# Nanobody variants against the plasmid stabilization protein ParE

The target was ParE from Verrucomicrobiota, a plasmid stabilization protein from a family of bacterial toxins. The site combined a strand near its N-terminus with the faces of two helices, offering exposed backbone, aliphatic side chains and several polar groups.

Target sequence: MKVLVTSDALGDLQQSYAFYERQEKGLGTYFRQCITKDLTDLQMTAGIHSAICGYLHVNSVKFNSIIYYRVEKHIAVVKAIVDGRIAPEKRDRILKRRI

Starting nanobody sequence: QVQLVETGGGLVQPGGSLRLSCTASGYTFSDDWMNWVRQAPGKGLEWLSGIDHDSLIEYYVDSVKGRFTISRDNAKNTLYLQMNSLQPDDTAVYFCARAPYIAFSVDELDYWGQGTQVTVSS

In silico complex, binder last:
Amino acid sequence: MKVLVTSDALGDLQQSYAFYERQEKGLGTYFRQCITKDLTDLQMTAGIHSAICGYLHVNSVKFNSIIYYRVEKHIAVVKAIVDGRIAPEKRDRILKRRI
Amino acid sequence: QVQLVETGGGLVQPGGSLRLSCTASGYTFSDDWMNWVRQAPGKGLEWLSGIDHDSLIEYYVDSVKGRFTISRDNAKNTLYLQMNSLQPDDTAVYFCARAPYIAFSVDELDYWGQGTQVTVSS
């Protein structure tokens, strides 16, 4: 399935990269490598995942990030990539804003 | 040795369209993520769009979303940027560049073309 990454989801990636790179030099680069793999795998698995707040979601294999997407006209549109440990209220506010 | 060569730039009126091409040689084009970047006169580099090796993942900055379309033809080792609804602030040198992974800034790009000038003026 074709995958479209929105500008909001790209912003999430930039924020996560900066967060991990501040913790340890090179960790942001490793995050980028791992999330690339997760998005590549989504091409094969899109549509089979569980839904929450009207979004399908899948966990990153190596990181705590959760990829939230919707299937729109047979395209998996990735709308958020956020840490799975954030409060449910914050997660829901983020997802509601990106419909 | 990796080479990326952009073509298709030129002068266009506001509201017009151009299609940029980037021809790759010296490596296996189909293995890499490809990107478009621009640099307006006197400004820094602005990353615009990227596409994965199979044209299955694509992404854009907001300023070009809906107006610009990235695509690639791996049989021709060529990356494209279709630019519609061009405005004077789209005037820039446009570069293609590659990365091994998803890029969301210019710092992640490892090989660059020479650039092609796009000028949008009445």

All structures and binding effects described here were computed, and none was measured. Residues are numbered sequentially along each chain, without an antibody numbering scheme.

In the starting model, the nanobody's CDR2 ran alongside the target strand, with binder Leu56 and Glu58 pairing their backbones with it. CDR3 lay across the helices, where binder Tyr101, Ile102, Phe104 and Glu108 gathered around target Arg32. Each design was compared with its parent, the best design up to that point.

## 1. F104E

Replacing Phe104 in CDR3 with glutamate sharply decreased predicted affinity. The phenyl ring had rested against target Leu10, Leu13, Gln14, Tyr17 and Arg32, whereas the variant could not be placed reliably on the target. A carboxylate is costly to remove from water, and this largely nonpolar patch probably offered little in return. The starting design remained the parent.

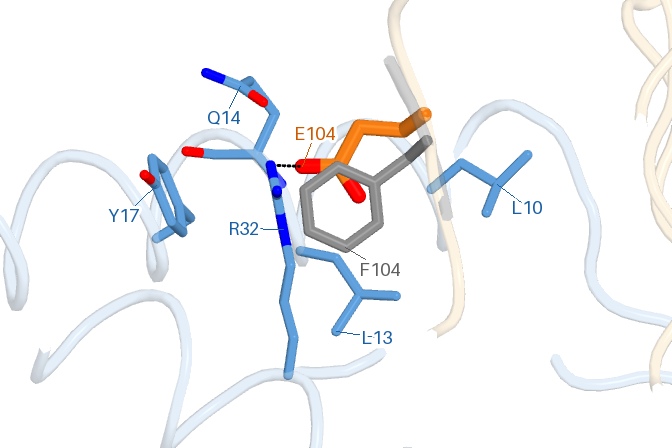
F104E near target Leu10, Leu13, Gln14, Tyr17 and Arg32, with the old side chain in gray, the new one in orange and target residues in blue. Each close-up shows one of several predicted models, with close polar atoms joined by dashes; the text goes by what most predictions agree on, which may be fewer bonds.

## 2. D32Y

The CDR1 substitution D32Y left predicted affinity about the same. Neither aspartate nor tyrosine at binder position 32 made a persistent contact with the target, which may be why so large a change in size and charge mattered so little. It was not carried forward.

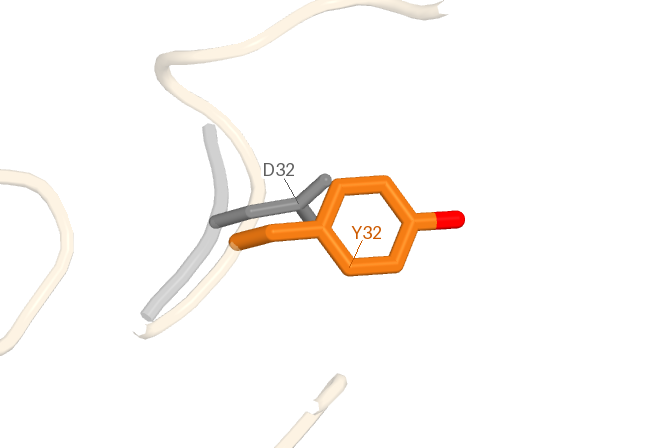
D32Y on the binder, with no target residue close enough to be drawn.

## 3. E108L

E108L, in CDR3, was predicted to strengthen binding greatly. Glutamate had packed against target Arg32 without forming a salt bridge. Leucine kept that packing and also reached target Tyr17, while binder Tyr101 gained a backbone hydrogen bond to Arg32.

An acid can look like the natural partner for an arginine, but arginine also has a hydrocarbon stem. Together with the tyrosine ring, that stem seems to have made a surface better suited to a nonpolar side chain. This design became the parent.

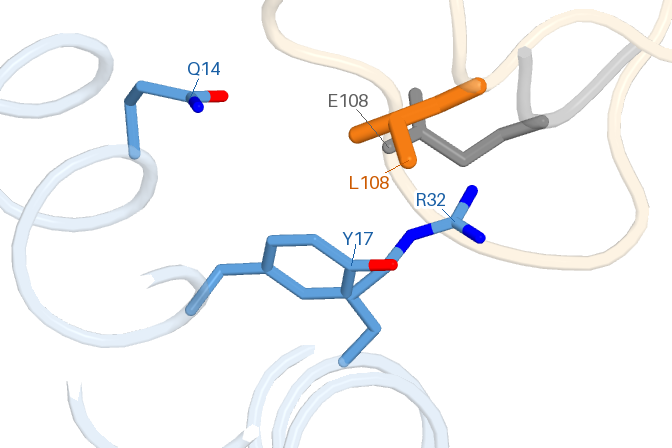
E108L beside target Gln14, Tyr17 and Arg32.

## 4. F104D

With aspartate in place of Phe104, the nanobody was a far poorer predicted binder. In the parent, the ring had covered target Leu10, Leu13, Gln14 and Tyr17; the variant gave no trustworthy binding geometry. As with glutamate, the likely cost was losing a broad nonpolar surface and bringing a charge close to the leucines. The parent was retained.

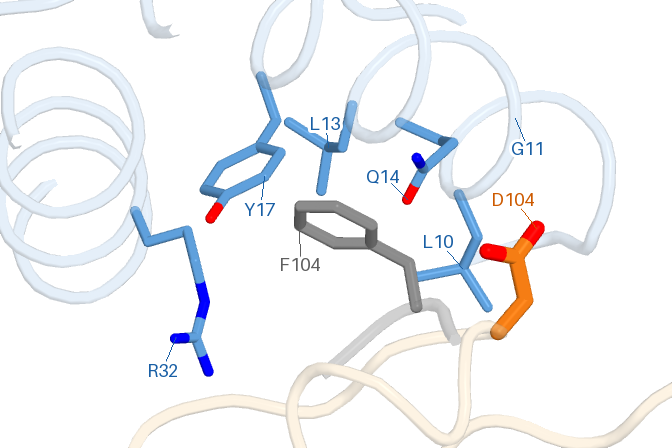
F104D laid onto the parent's pose, near target Leu10, Leu13, Gln14, Tyr17 and Arg32.

## 5. F104W

Predicted affinity increased when Phe104 became tryptophan. The indole kept the contacts with target Leu10, Leu13, Gln14 and Tyr17, extended to Arg32 and formed a hydrogen bond to Gln14. Binder Ile102 also picked up packing against target Thr36.

Tryptophan offers a wider aromatic face and a ring NH that can donate a hydrogen bond, a combination that plausibly suited a hydrophobic patch containing a glutamine. The new parent carried both Trp104 and Leu108.

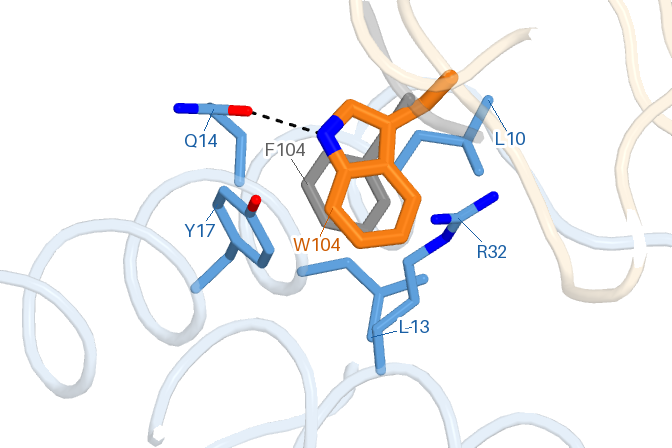
F104W among target Leu10, Leu13, Gln14, Tyr17 and Arg32.

## 6. L108F

Exchanging Leu108 for phenylalanine made no appreciable difference to predicted binding. The ring lay against target Tyr17 and Arg32, as leucine had, although a backbone hydrogen bond between Leu108 and Arg32 in the parent was no longer seen. Either hydrophobic side chain appeared adequate for this surface, and the parent kept leucine.

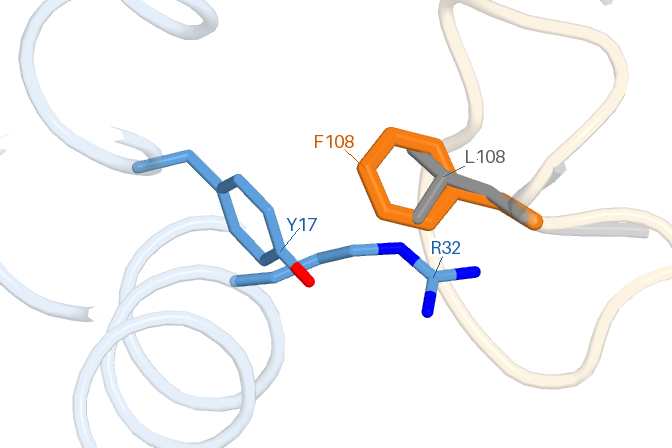
L108F next to target Tyr17 and Arg32.

## 7. I57N/Y59F/I102L

The combination I57N/Y59F/I102L was predicted to weaken binding severely. In the parent, binder Ile57 had touched target Val3 and Leu39, and binder Tyr59 had touched Val5 and Leu10. Binder Ile102 had packed against target Thr36 and made backbone hydrogen bonds to Arg32 and Thr36.

The variant's placement was too uncertain to read new contacts from. A polar asparagine between aliphatic side chains is a reasonable suspect, but the altered branching at 102 or the missing hydroxyl at 59 could also have contributed. None of the substitutions was kept.

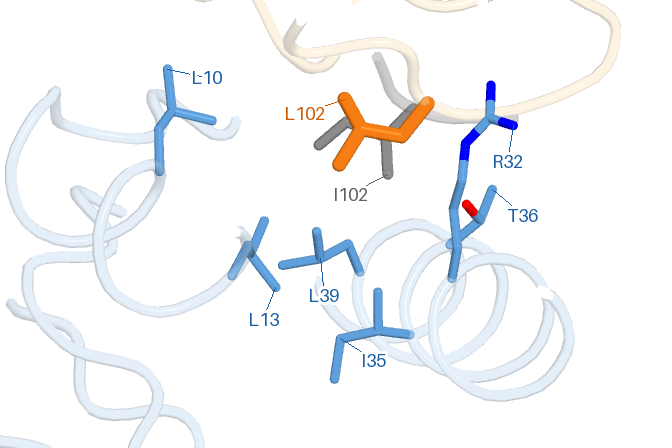
I102L, with the variant laid onto the parent's pose, near target Leu10, Leu13, Arg32, Ile35, Thr36 and Leu39.

## 8. I57V/E58L/L108D

I57V/E58L/L108D was far inferior to the parent by the score. Binder Val57 still met target Val3 and Leu39, and Leu58 preserved the backbone pairing with target Val3 and Val5. Binder Asp108 formed a salt bridge with target Arg32 but gave up Tyr17 and the backbone hydrogen bond to Arg32.

Other contacts moved too. Binder Tyr59 shifted from target Val5 to Thr6 and Ser7, binder Ile102 reached target Leu10, and binder Trp104 lost its hydrogen bond to Gln14. Given the result of E108L, returning an acid to 108 probably hurt despite the salt bridge, though this design did not isolate it. The parent stood.

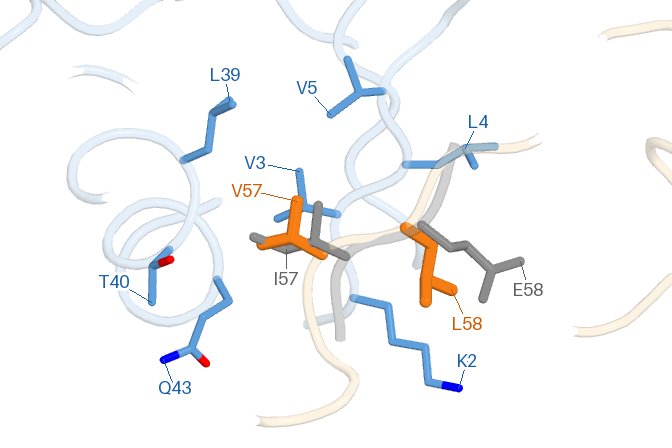
I57V and E58L with target Lys2, Val3, Leu4, Val5, Leu39 and Gln43.

## 9. Y59F/Y101T/L108W

Predicted affinity decreased steeply with Y59F/Y101T/L108W. Binder Phe59 retained the contacts with target Val5 and Leu10. Thr101 still touched target Gln33 and Thr36 and hydrogen-bonded to Arg32, but no longer packed against that arginine. Trp108 lay against target Tyr17 and Arg32 without leucine's backbone hydrogen bond, while binder Trp104 lost contact with Tyr17.

Removing the ring at 101 may have left the arginine poorly covered, and the two tryptophans may have competed for room. The effects could not be separated, and the design was set aside.

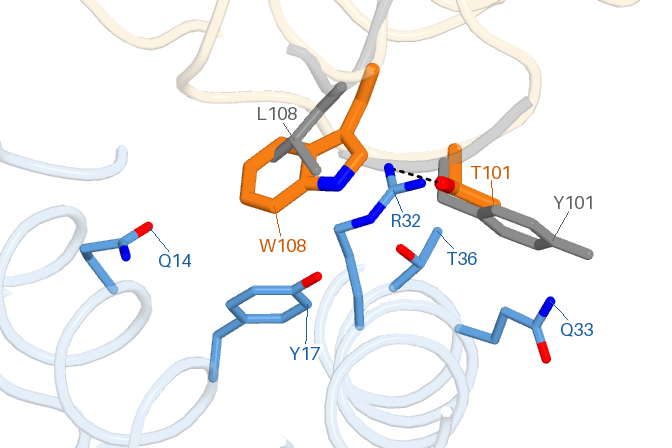
Y101T and L108W with target Gln14, Tyr17, Arg32, Gln33 and Thr36.

## 10. E58L

On its own, E58L was essentially neutral for predicted binding. Leucine made the same main-chain hydrogen bonds to target Val3 and Val5 as glutamate, consistent with a position that works mainly through its backbone. This suggested that the loss in design 8 owed more to I57V, L108D or the combination. Glu58 stayed in the parent.

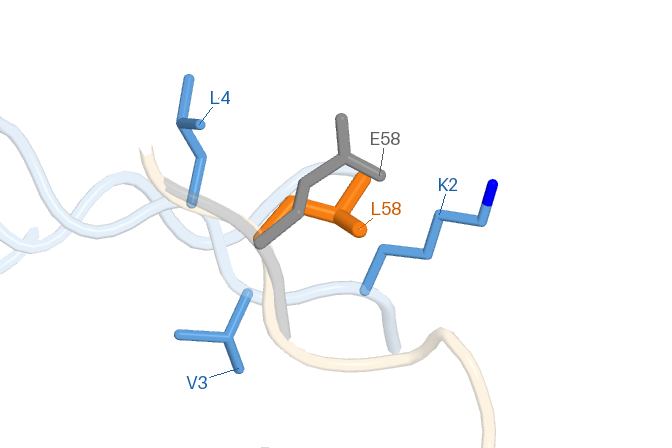
E58L alongside target Lys2, Val3 and Leu4.

## 11. I57T/I102Q/L108E

Introducing I57T/I102Q/L108E produced a much poorer predicted binder. The parent had used Ile57 against target Val3 and Leu39, Ile102 against Thr36, and Leu108 against Tyr17 and Arg32. With all of these made polar or charged, no dependable model of the complex emerged. Loss of hydrophobic packing was the likely cause, although the share of each position remained unknown. The parent was unchanged.

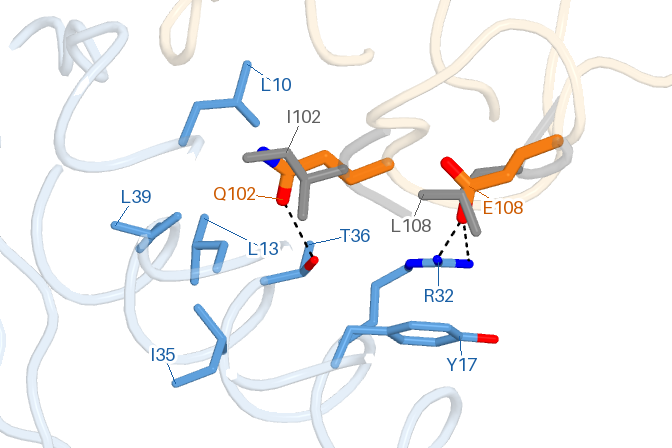
I102Q and L108E near target Leu10, Leu13, Tyr17, Arg32, Ile35, Thr36 and Leu39.

## 12. H53P/S55G/L108F

Together, H53P/S55G/L108F were predicted to strengthen binding. In CDR2, neither histidine nor proline at 53 engaged the target consistently, and glycine at 55 only grazed target Lys2, as serine had. Phe108 kept the packing with target Tyr17 and Arg32 and lacked leucine's backbone hydrogen bond.

These contacts did not explain the gain. Because L108F alone had been neutral in the same parent, at least one CDR2 substitution was probably involved. Proline restricts the backbone and glycine permits unusual turns, so an effect on loop shape was possible. All three substitutions passed into the new parent.

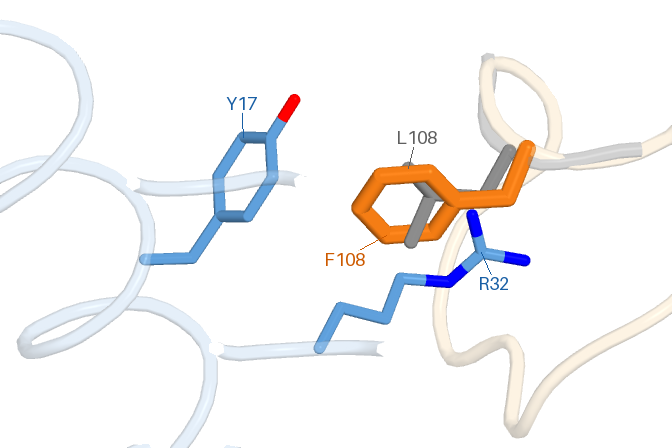
L108F with target Tyr17 and Arg32.

## 13. I57L

The I57L variant was level with its parent in predicted affinity. Leucine maintained the contacts with target Val3 and Leu39 and traded one with Gln43 for one with Val5. This spot between strand and helix apparently accepted either shape of an equally large aliphatic side chain. Ile57 was retained.

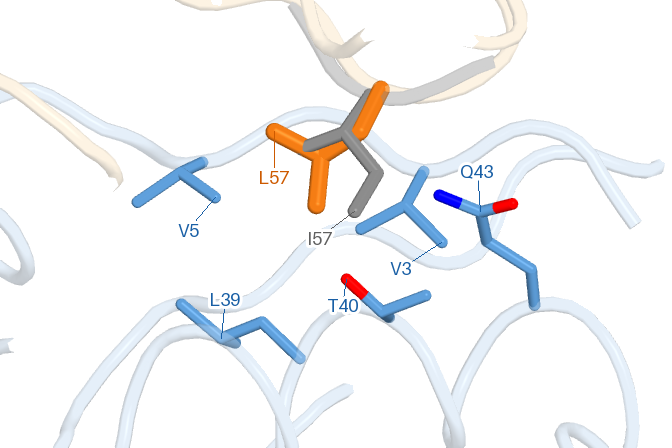
I57L among target Val3, Val5, Leu39, Thr40 and Gln43.

## 14. Y59H

Changing Tyr59 to histidine had little effect on predicted binding. The smaller ring still sat against target Val5 and Leu10, although binder Ile57 lost its contact with target Gln43. A flat ring seemed to be sufficient here without the phenolic hydroxyl. The parent kept tyrosine.

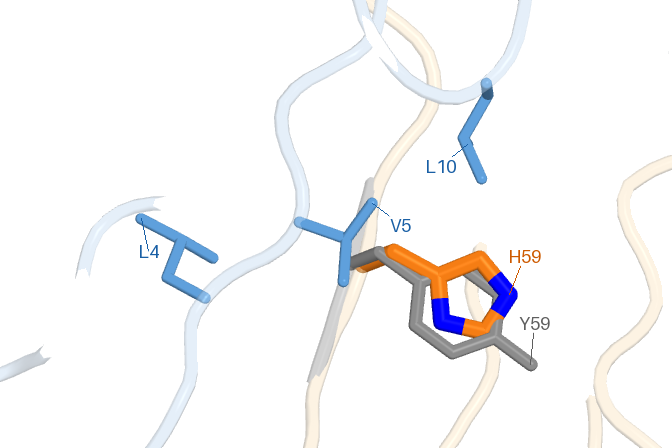
Y59H beside target Leu4, Val5 and Leu10.

## 15. Y101H

With Y101H, predicted affinity held roughly steady. Histidine reproduced tyrosine's packing against target Arg32, Gln33 and Thr36, along with the backbone hydrogen bond to Arg32. Threonine in design 9 had lost the arginine packing, so a ring may be what preserved it. The substitution was not adopted.

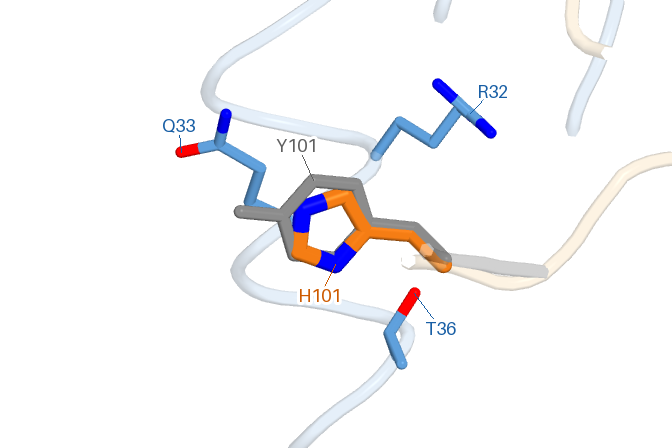
Y101H against target Arg32, Gln33 and Thr36.

## 16. Y101F/W104Q/F108P

The CDR3 combination Y101F/W104Q/F108P caused a large decrease in predicted affinity. The parent's rings at these positions had spanned both target helices, from Leu10 and Tyr17 to Arg32 and Thr36, and the variant found no convincing orientation on them.

Losing the aromatic side chain at 104 echoed designs 1 and 4, while proline at 108 removed a backbone NH and could have distorted the loop. Y101F was chemically the mildest change, but its effect was not isolated. The parent was kept.

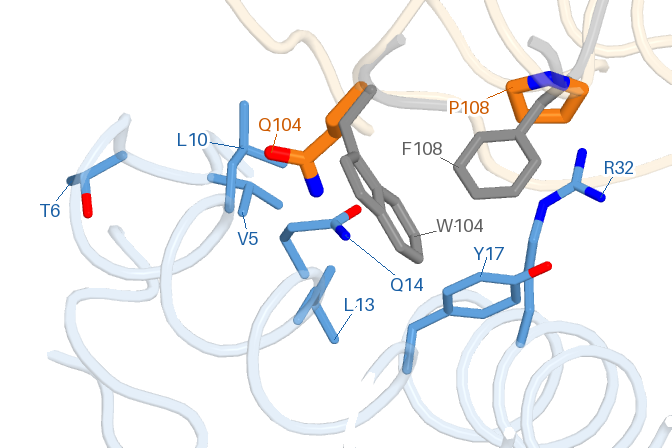
W104Q and F108P laid onto the parent's pose, near target Leu10, Leu13, Gln14, Tyr17 and Arg32.

## The best design

Design 12 was the best of the series, differing from the start by H53P/S55G/F104W/E108F. It was a far better predicted binder than the starting nanobody, and its interface was modelled with confidence.

Final sequence: QVQLVETGGGLVQPGGSLRLSCTASGYTFSDDWMNWVRQAPGKGLEWLSGIDPDGLIEYYVDSVKGRFTISRDNAKNTLYLQMNSLQPDDTAVYFCARAPYIAWSVDFLDYWGQGTQVTVSS

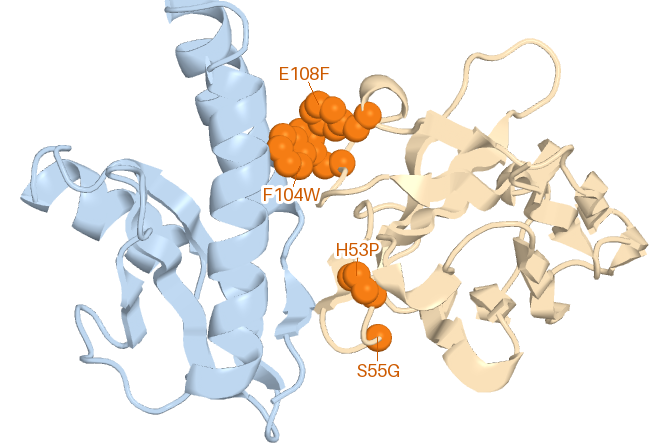
The final complex, with the target in pale blue, the binder in pale orange and the side chains that differ from the start as orange spheres.

## What ParE wants from a binder

The predictions favored aromatic and nonpolar CDR3 side chains over the target helices. Binder position 104 did best with tryptophan, which covered the patch around target Leu10, Leu13 and Tyr17 and hydrogen-bonded to Gln14. Position 108 favored leucine or phenylalanine against target Tyr17 and Arg32. Tyrosine or histidine served at 101, and Ile102, replaced only in unfavorable combinations, supplied packing against target Thr36 and backbone hydrogen bonds to Arg32 and Thr36.

Along the target strand, the favored designs paired the backbones of binder residues 56 and 58 with the target, with isoleucine or leucine at 57 and tyrosine or histidine at 59. Position 58 accepted glutamate or leucine. Pro53 and Gly55 were supported only as a set with Phe108. Binder Trp33, Trp47, Asp52, Tyr60 and Asp62 completed the modelled interface but were never varied.

The clearest thing to avoid was an acid at 104 or 108, even with target Arg32 close by. Combinations that made 57 or 102 polar, or removed the ring at 101 or 104, were also predicted to bind much more weakly, although no single substitution in them could be blamed.